# An antibody Fv against translation initiation factor IF-1

The starting design was an antibody Fv that sat across the strands and an adjoining loop of bacterial translation initiation factor IF-1. All structures and binding outcomes here are computational predictions, and none comes from an assay.

Target sequence: MQDSDVPANGTTNNTGSSKDFLEAEGEIVELLPAATFRVRLQNGHEILGHLSGRMRMHRIRLLPGDKVKVQMTPYDLTKGRIIYRF

Starting design: VH: DVQLQESGPGLVKPSQSLSLTCTVTGYSISSLTMWNWIRQFPGNELEWMGYINFKGITRYNPSLKSRISITRDTSKNQFFLQLNPVTTEDTATYYCARLSLATAEFNYWGQGTLVTVSA VL: DIKMTQSPSLMSASPGEKVTMTCSASSSVDFVYWYQQKPRSSPKPWIYLTSKLASGVPARFSGSGSGTSYSLTISSMEAEDAATYYCQQVSNGLFTFGAGTKLEIK

Folding the sequences together gives this model.
């Protein structure tokens, strides 16, 4: 299932509005420089992510294998925001 | 196995519209990623022009935003560039490219198509 | 808009020489990407995430840097390394490239 985690392919309309965050669950695969993480989503796609401000305030540390929730904005898919560790 | 191929007219007159097509094979343009137009001027400088993503949402280089439009046709697995109006300063080789979301690199490029803007 | 400045614009090296070229960002970026381009060809991914080599890139290449200062190094120049090298960054979904460093073999 190629795009099960990600809403519709279509033109500018939306299966979430263009203003909504896209949320997905995934697993930390790799820790990278600049407080960045590679995350594998449930659909198999990999993205880059960083800790949310809330998680940084609570000093959350992520390790490979940790399960996380990520928010992405359709206006910048190059960097997701990790908002929760399960 | 992913291939991108640019096509369109190689000569355009000033004040008219430049229109290009990128045909993608081996990968669905509806998959989670971003589809980009990048141009290279005669002095070899590269300029990212903009993208259309898997949801059809666009983002443009601010230097071009009043002149650029990127659209797609998912049934043909194609995306398109329109630049209007053009001047001789828009003479360049135009590339389409796919971004890797895992790395943020442009990991696949078309071969490029030269567009000359002259009277 | 983050401007990427590459230096030098043109350089030459003899076989076996160490080559270093630089890429400076007008404000701090997280990663820099490098592309190799030969005449009549599209740019090829070369170095990603600042220091990781793309598939097929010889081990004599390396990348380093942080903040605003980044570099690409060839430990021992070979004739096939003659090409133009571009750096690239992305911030807030906007991409910018350096103007390139053309590397020639002496």
């Amino acid at each position: 299932m190629q795009d099960s985690d990600v809403p519709a392919n279509g033109t500018t309309n939306n299966t979430g509005s263009s203003k909504d965050f896209l949320e997905a669950e995934g697993e930390i695969v790799e820790l990278l420089p600049a407080a960045t993480f590679r995350v594998r989503l449930q659909n198999g796609h990999e993205i880059l992510g960083h800790l949310s401000g809330r998680m940084r305030m609570h000093r959350i540390r992520l390790l490979p294998g940790d399960k996380v929730k990520v928010q992405m904005t359709p206006y910048d898919l190059t960097k997701g925001r990790i908002i929760y560790r399960f | 196995d992913v291939q991108l191929q640019e096509s369109g007219p190689g000569l355009v007159k000033p004040s008219q519209s430049l229109s290009l097509t990128c045909t993608v094979t081996g990968y669905s343009i509806s998959s989670l990623t971003m589809w980009n137009w990048i141009r290279q001027f005669p002095g070899n400088e590269l300029e990212w022009m903009g993208y259309i993503n898997f949801k059809g949402i666009t983002r443009y280089n601010p230097s071009l935003k009043s002149r650029i439009s990127i659209t797609r046709d998912t049934s043909k697995n194609q995306f398109f560039l329109q630049l209007n109006p053009v001047t001789t300063e828009d003479t360049a080789t135009y590339y389409c490219a796919r971004l890797s979301l895992a790395t943020a690199e442009f990991n696949y490029w078309g071969q490029g198509t030269l567009v000359t803007v002259s009277a | 808009d983050i401007k990427m400045t590459q230096s030098p614009s043109l350089m030459s090296a003899s076989p076996g020489e160490k080559v270093t070229m630089t890429c400076s960002a007008s404000s701090s970026v997280d990663f820099v990407y490098w592309y190799q381009q030969k005449p009549r060809s599209s740019p090829k991914p070369w170095i990603y995430l600042t220091s990781k080599l793309a598939s097929g890139v010889p081990a004599r290449f390396s990348g380093s840097g942080s903040g605003t200062s980044y570099s690409l190094t060839i430990s021992s120049m070979e004739a096939e390394d003659a090409a133009t090298y571009y750096c690239q960054q992305v911030s807030n979904g906007l991409f910018t490239f350096g103007a390139g460093t053309k590397l020639e073999i002496k």

Binder residues carry the prefix HC (heavy chain) or LC (light chain), and unprefixed residues belong to the target. Numbering runs sequentially along each chain, without an antibody scheme.

Both chains converged on the target loop from P74 to T78. CDR-H2 hydrogen-bonded to its backbone, while hydrophobic side chains gathered around L77 and T78. CDR-H3 paired backbone to backbone with the strand from E46 to L48. The light chain also covered the stretch from L32 to T36 and formed salt bridges with E30 and K79.

Each round began from the best design so far, the parent sequence.

## Round 1: HC L32->S / HC K55->W

HC L32 rested against target H45, while HC K55 only grazed G10, N13 and L22. The pair of substitutions weakened predicted binding, and the parent sequence stayed.

The tryptophan lay against L22, P74 and L77, but the serine found no lasting partner and the pose shifted. The new packing apparently did not make up for those changes.

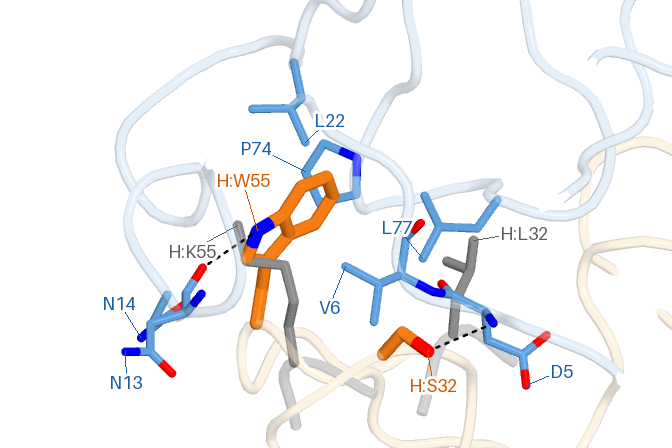
HC L32->S / HC K55->W near target V6, L22, P74 and L77, with old side chains gray, new ones orange and target residues blue. In every panel, a dashed line is a polar contact in that particular model; only those that persist from model to model count as bonds in the text.

## Round 2: HC M34->W / HC Y51->I

HC M34 touched target L77, and HC Y51 hydrogen-bonded to the Y75 backbone. Consider this pair, which made modelled binding far worse and was dropped.

No reliable pose emerged. Isoleucine cannot replace the tyrosine's side-chain hydrogen bonding, and tryptophan may have crowded L77, so either could have been responsible.

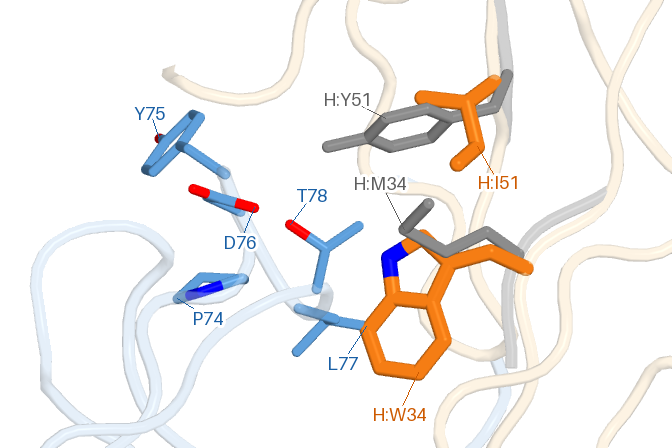
HC M34->W / HC Y51->I overlaid on the parent pose, beside target P74 through T78.

## Round 3: HC T33->I / LC L49->I

HC T33 brushed target L77, and LC L49 leaned on target L32. This variant was flagged as probably indistinguishable from the parent sequence in predicted binding, and was not adopted.

LC I49 kept the contact with target L32, as one might expect of a conservative exchange. HC I33 made no stable contact, although nearby HC M34 now reached T78.

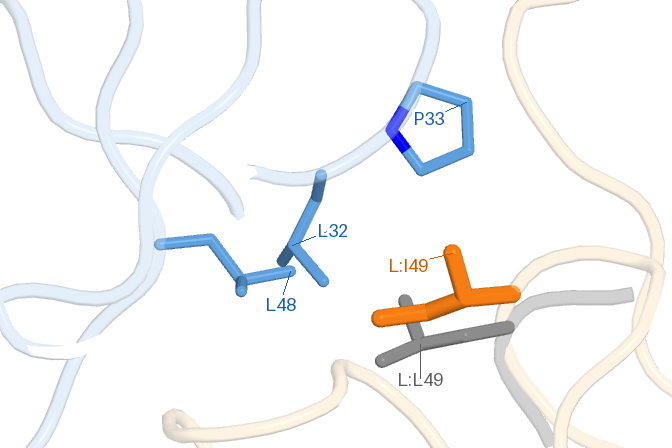
LC L49->I beside target L32, P33 and L48.

## Round 4: HC N53->D / HC A102->L

HC N53 hydrogen-bonded to the target backbone at P74. HC A102 lay against E46 and shared a backbone hydrogen bond with it. With both substitutions applied, binding was expected to weaken sharply, so neither was kept.

The Fv could not be placed with confidence. Aspartate lacks asparagine's hydrogen-bond donor, and leucine may have been too bulky where the backbones met.

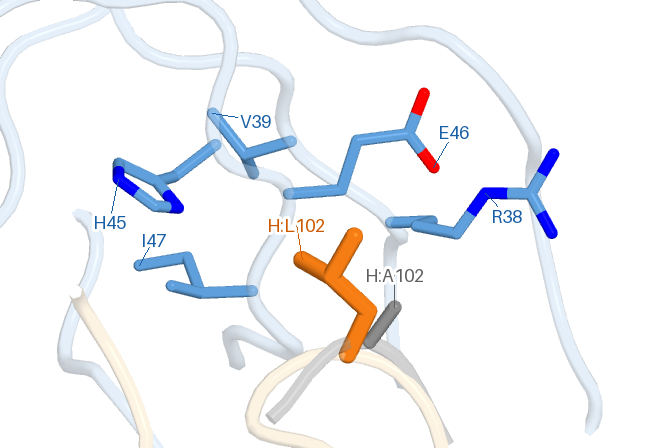
HC A102->L overlaid on the parent pose, near target R38, H45, E46 and I47.

## Round 5: HC T33->R / LC F95->Y

HC T33 lay just within reach of target L77, and LC F95 pressed against T78. Together the substitutions greatly weakened predicted binding and were discarded.

The resulting pose was uncertain. A charge near L77 or a hydroxyl near T78 might have been costly to bury.

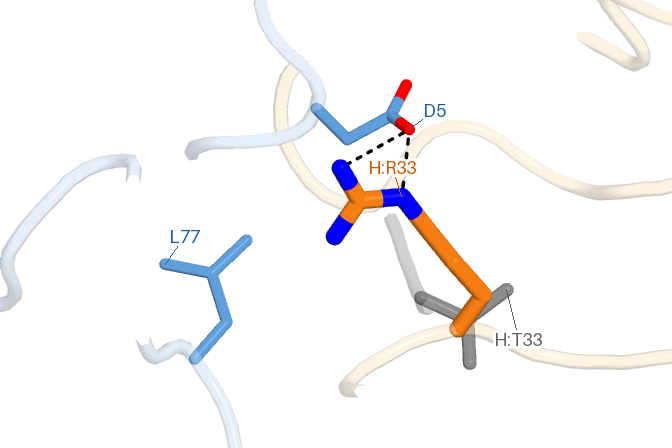
HC T33->R with target D5 and L77.

## Round 6: LC G93->N / LC F95->L

In CDR-L3, the backbone of LC G93 hydrogen-bonded to target D76, and LC F95 covered T78. Consider these two changes, which left computed binding much poorer and the parent sequence in place.

There was no dependable pose to inspect. The loop may need glycine's flexibility or small size to approach D76, and leucine may fill the aromatic ring's space poorly.

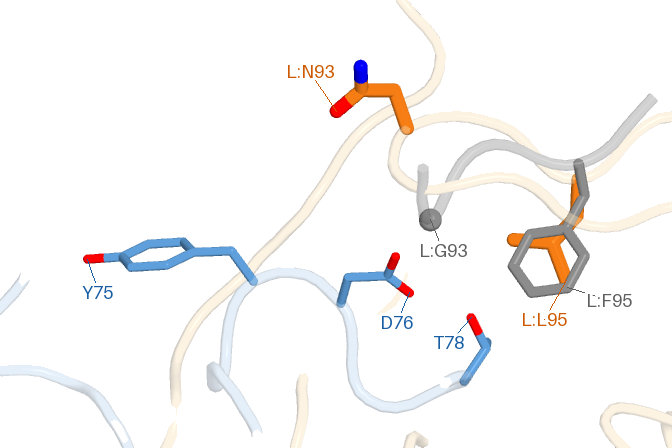
LC G93->N / LC F95->L with target Y75, D76 and T78.

## Round 7: HC S31->N / HC F54->Q

HC S31 skimmed target D3, whereas HC F54 nestled among V6, L22 and L77. The prediction flagged this pair as probably far looser than the parent sequence, and it was set aside.

No clear binding arrangement remained. Putting a polar amide into a hydrophobic cluster seems the likelier cause, though the substitutions were not tested separately.

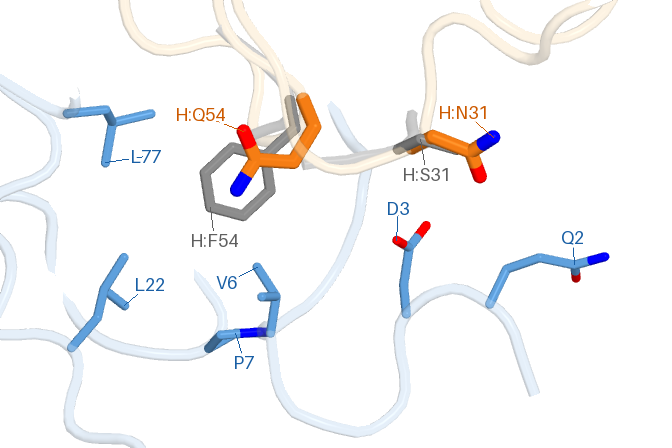
HC S31->N / HC F54->Q overlaid on the parent pose, near target D3, V6, L22 and L77.

## Round 8: HC L32->G / LC F95->R

HC L32 contacted target H45, and LC F95 contacted T78. When both were replaced, the modelled hold on the target weakened severely, and the parent sequence stood.

The complex had no trustworthy pose. Glycine presumably gave up the packing at H45, while arginine brought a charge to a site that had held a nonpolar ring.

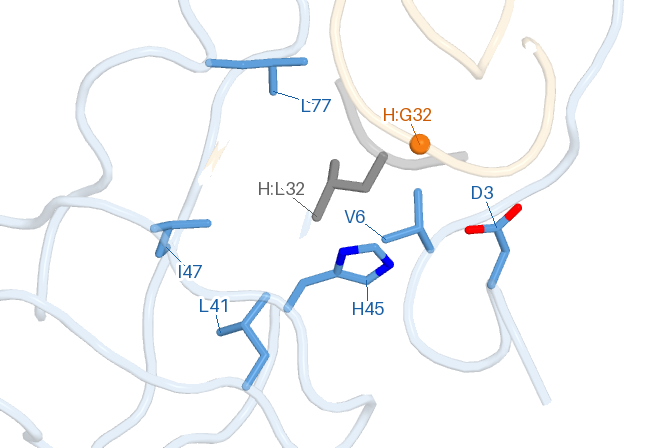
HC L32->G overlaid on the parent pose, among target L41, H45, I47 and L77.

## Round 9: HC L32->S / LC G93->S

HC L32 met target H45 through its side chain, and LC G93 met D76 through its backbone. The two serines reduced predicted binding drastically and were not retained.

The pose was again unresolved. Both variants carrying HC S32 had now lost ground, consistent with a need for hydrophobic bulk there, but each included a second substitution.

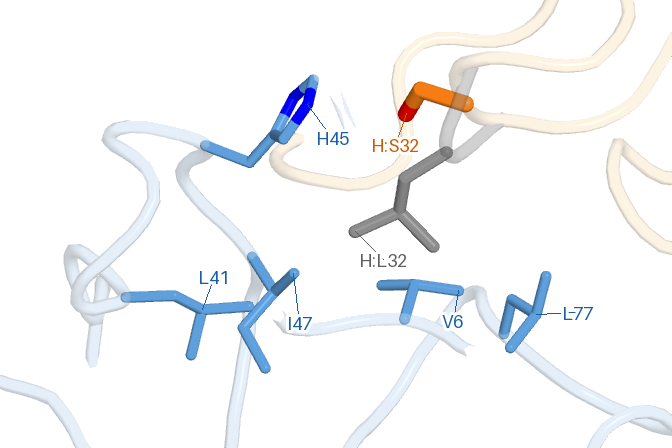
HC L32->S overlaid on the parent pose, among target V6, L41, H45, I47 and L77.

## Round 10: HC L32->F

The only steady target partner of HC L32, in CDR-H1, was H45. Consider phenylalanine here, which improved predicted binding and entered the parent sequence.

The ring kept H45 and also reached P7, L41, I47, M72 and L77. It seems to have filled a largely hydrophobic pocket that leucine had only begun to occupy. This came at a price, since HC L101 lost its packing against I47 and its backbone hydrogen bond with L48. Because the substitution was made alone, the net gain belongs to it.

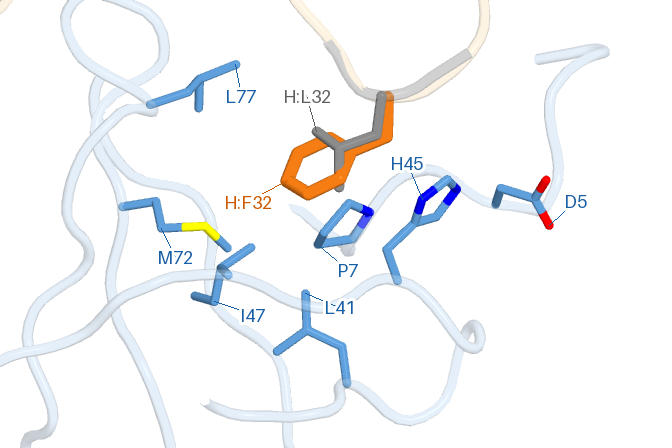
HC L32->F among target P7, L41, H45, I47, M72 and L77.

## Round 11: LC V90->P

LC V90 sat against target T78. Proline was flagged as probably binding far more loosely in the model, so the valine stayed.

LC P90 had no persistent target contact, although HC L99 and HC A104 now packed against T78. Those contacts evidently did not compensate. Proline restricts the backbone and removes an amide hydrogen, so it may also have distorted CDR-L3.

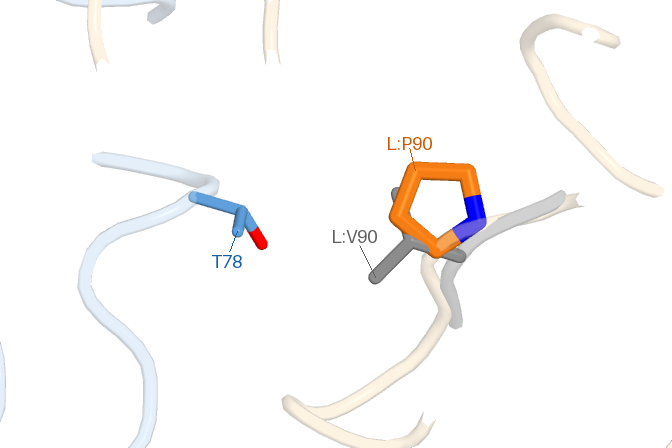
LC V90->P beside target T78.

## Round 12: HC L101->F / HC A104->M

In CDR-H3, HC L101 rested on target L77, and HC A104 lightly touched L48 and T78. With both enlarged, binding was expected to fall steeply, and the pair was rejected.

No convincing pose was found. There may have been too little room between the target's strand and loop for the extra bulk.

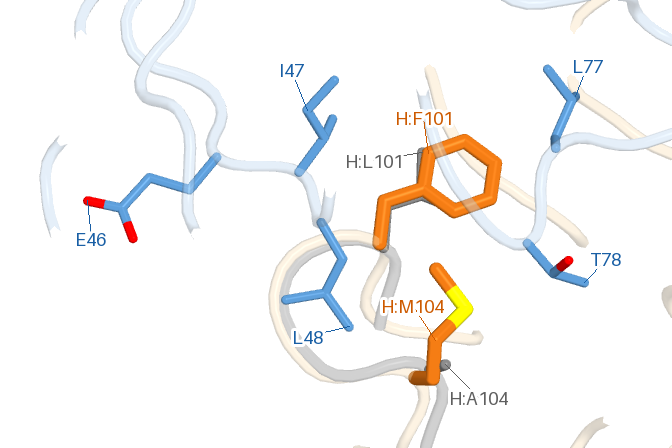
HC L101->F / HC A104->M with target I47, L48, L77 and T78.

## Round 13: LC K52->R

LC K52 formed a salt bridge with target E30 while lying close to the like-charged R38. Arginine left predicted binding essentially unchanged, and the parent sequence kept its lysine.

Both the salt bridge and the approach to R38 persisted, so the electrostatic balance was probably similar. LC L49 lost its contact with target L32, with no evident net cost.

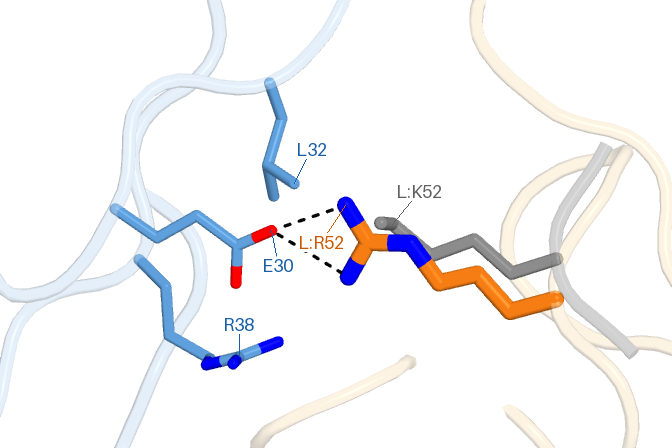
LC K52->R with target E30, L32 and R38.

## Round 14: HC L99->E / LC N92->Y

HC L99 and LC N92 made only glancing contacts, with target T78 and D76 respectively. Consider this combination, which worsened computed binding greatly and went no further.

The pose was too uncertain to interpret, and such light original contacts explain little. Glutamate may have buried a charge at the base of CDR-H3, or tyrosine may have crowded D76.

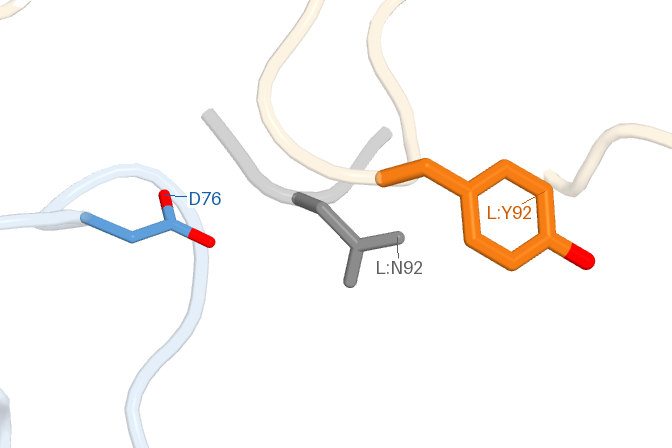
LC N92->Y overlaid on the parent pose, beside target D76.

## Round 15: HC R59->T / HC L99->I

HC R59 hydrogen-bonded to the backbone of target Y75, and HC L99 just reached T78. The prediction flagged this pair as probably tighter than the parent sequence, and both substitutions were carried forward.

HC T59 kept the hydrogen bond, and HC I99 still only grazed T78, so the contacts do not explain the gain. Threonine may make the bond with less loss of flexibility, or isoleucine may support CDR-H3 better.

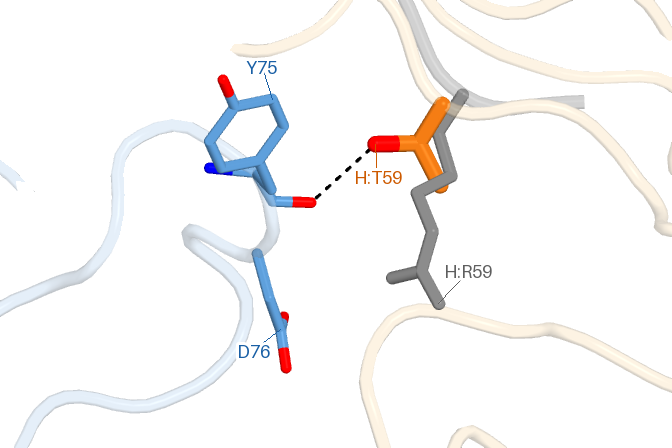
HC R59->T beside target Y75 and D76.

## Round 16: HC M34->I / LC G93->L

HC M34 lay against target L77, and the LC G93 backbone bonded to D76. When these substitutions were applied, predicted binding became much weaker, and the parent sequence was retained.

No well-defined pose survived. Asparagine, serine and leucine at LC position 93 had all accompanied large losses, suggesting a preference for glycine, although none was tried alone. Branching at HC position 34 could also have contributed.

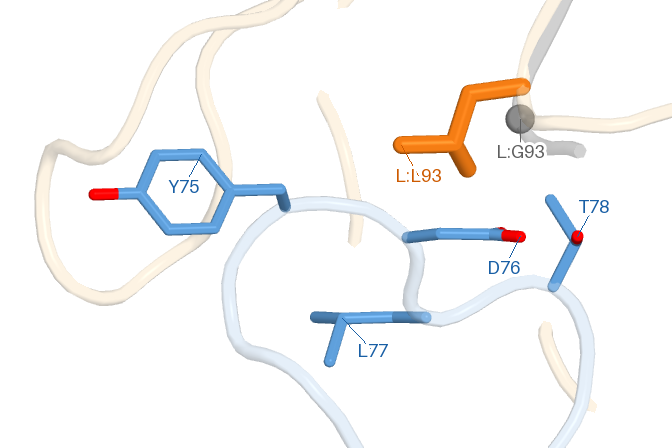
LC G93->L overlaid on the parent pose, beside target Y75 through T78.

## Round 17: HC K55->L / HC F106->L

In this parent sequence HC K55 hydrogen-bonded to target N9, while HC F106 had no regular target partner. The two leucines strengthened predicted binding and were kept.

HC L55 gave up the hydrogen bond and only brushed L22 and P74, and HC L106 still made no lasting contact. That leaves the gain largely unexplained. Leucine may suit the nonpolar edge near L22, or HC L106 may have adjusted packing within the Fv.

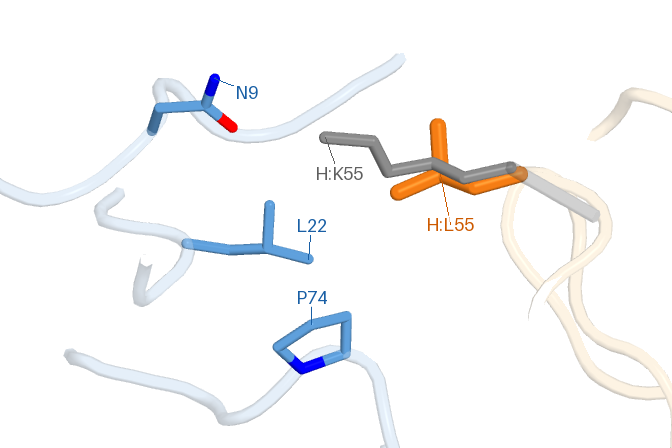
HC K55->L with target N9, L22 and P74.

## The design with HC L32->F / HC K55->L / HC R59->T / HC L99->I / HC F106->L

The best design came from round 17. It had a confidently modelled interface and was predicted to bind far better than the start, with its light chain sequence unchanged. The backbone hydrogen bond between HC L101 and target L48 was present again, while the starting salt bridge between LC D30 and target K79 was absent.

Final design: VH: DVQLQESGPGLVKPSQSLSLTCTVTGYSISSFTMWNWIRQFPGNELEWMGYINFLGITTYNPSLKSRISITRDTSKNQFFLQLNPVTTEDTATYYCARISLATAELNYWGQGTLVTVSA VL: DIKMTQSPSLMSASPGEKVTMTCSASSSVDFVYWYQQKPRSSPKPWIYLTSKLASGVPARFSGSGSGTSYSLTISSMEAEDAATYYCQQVSNGLFTFGAGTKLEIK

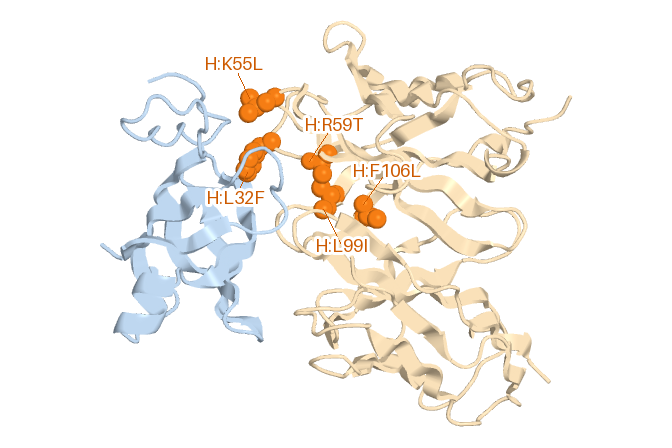
The whole final complex, with the target pale blue, the binder pale orange and side chains that differ from the start shown as orange spheres.

## What this target wants from a binder

The predictions most clearly favored a large hydrophobic side chain, phenylalanine, at HC position 32, reaching target P7, L41, H45, I47, M72 and L77. They also favored keeping the nonpolar surround of the target loop, with HC M34, HC F54 and HC L101 against L77, and LC V90 against T78. Every variant that replaced LC F95 fared much worse, although it was not a steady contact in the final complex.

The favored polar contacts mostly involved backbone. HC Y51, HC N53 and HC T59 offered hydrogen bonds to the main chain of P74 and Y75, HC L101 and the small HC A102 paired with L48 and E46, and LC G93 bonded to D76. Toward the edge, either lysine or arginine at LC position 52 served E30, and either leucine or isoleucine at LC position 49 covered target L32.

The predictions argued against proline at LC position 90. On the less direct evidence of paired substitutions, they also disfavored small or polar residues at HC positions 32 and 54, any of the tested side chains in place of LC G93, new charges around the target loop, and extra bulk at HC positions 34, 101, 102 and 104.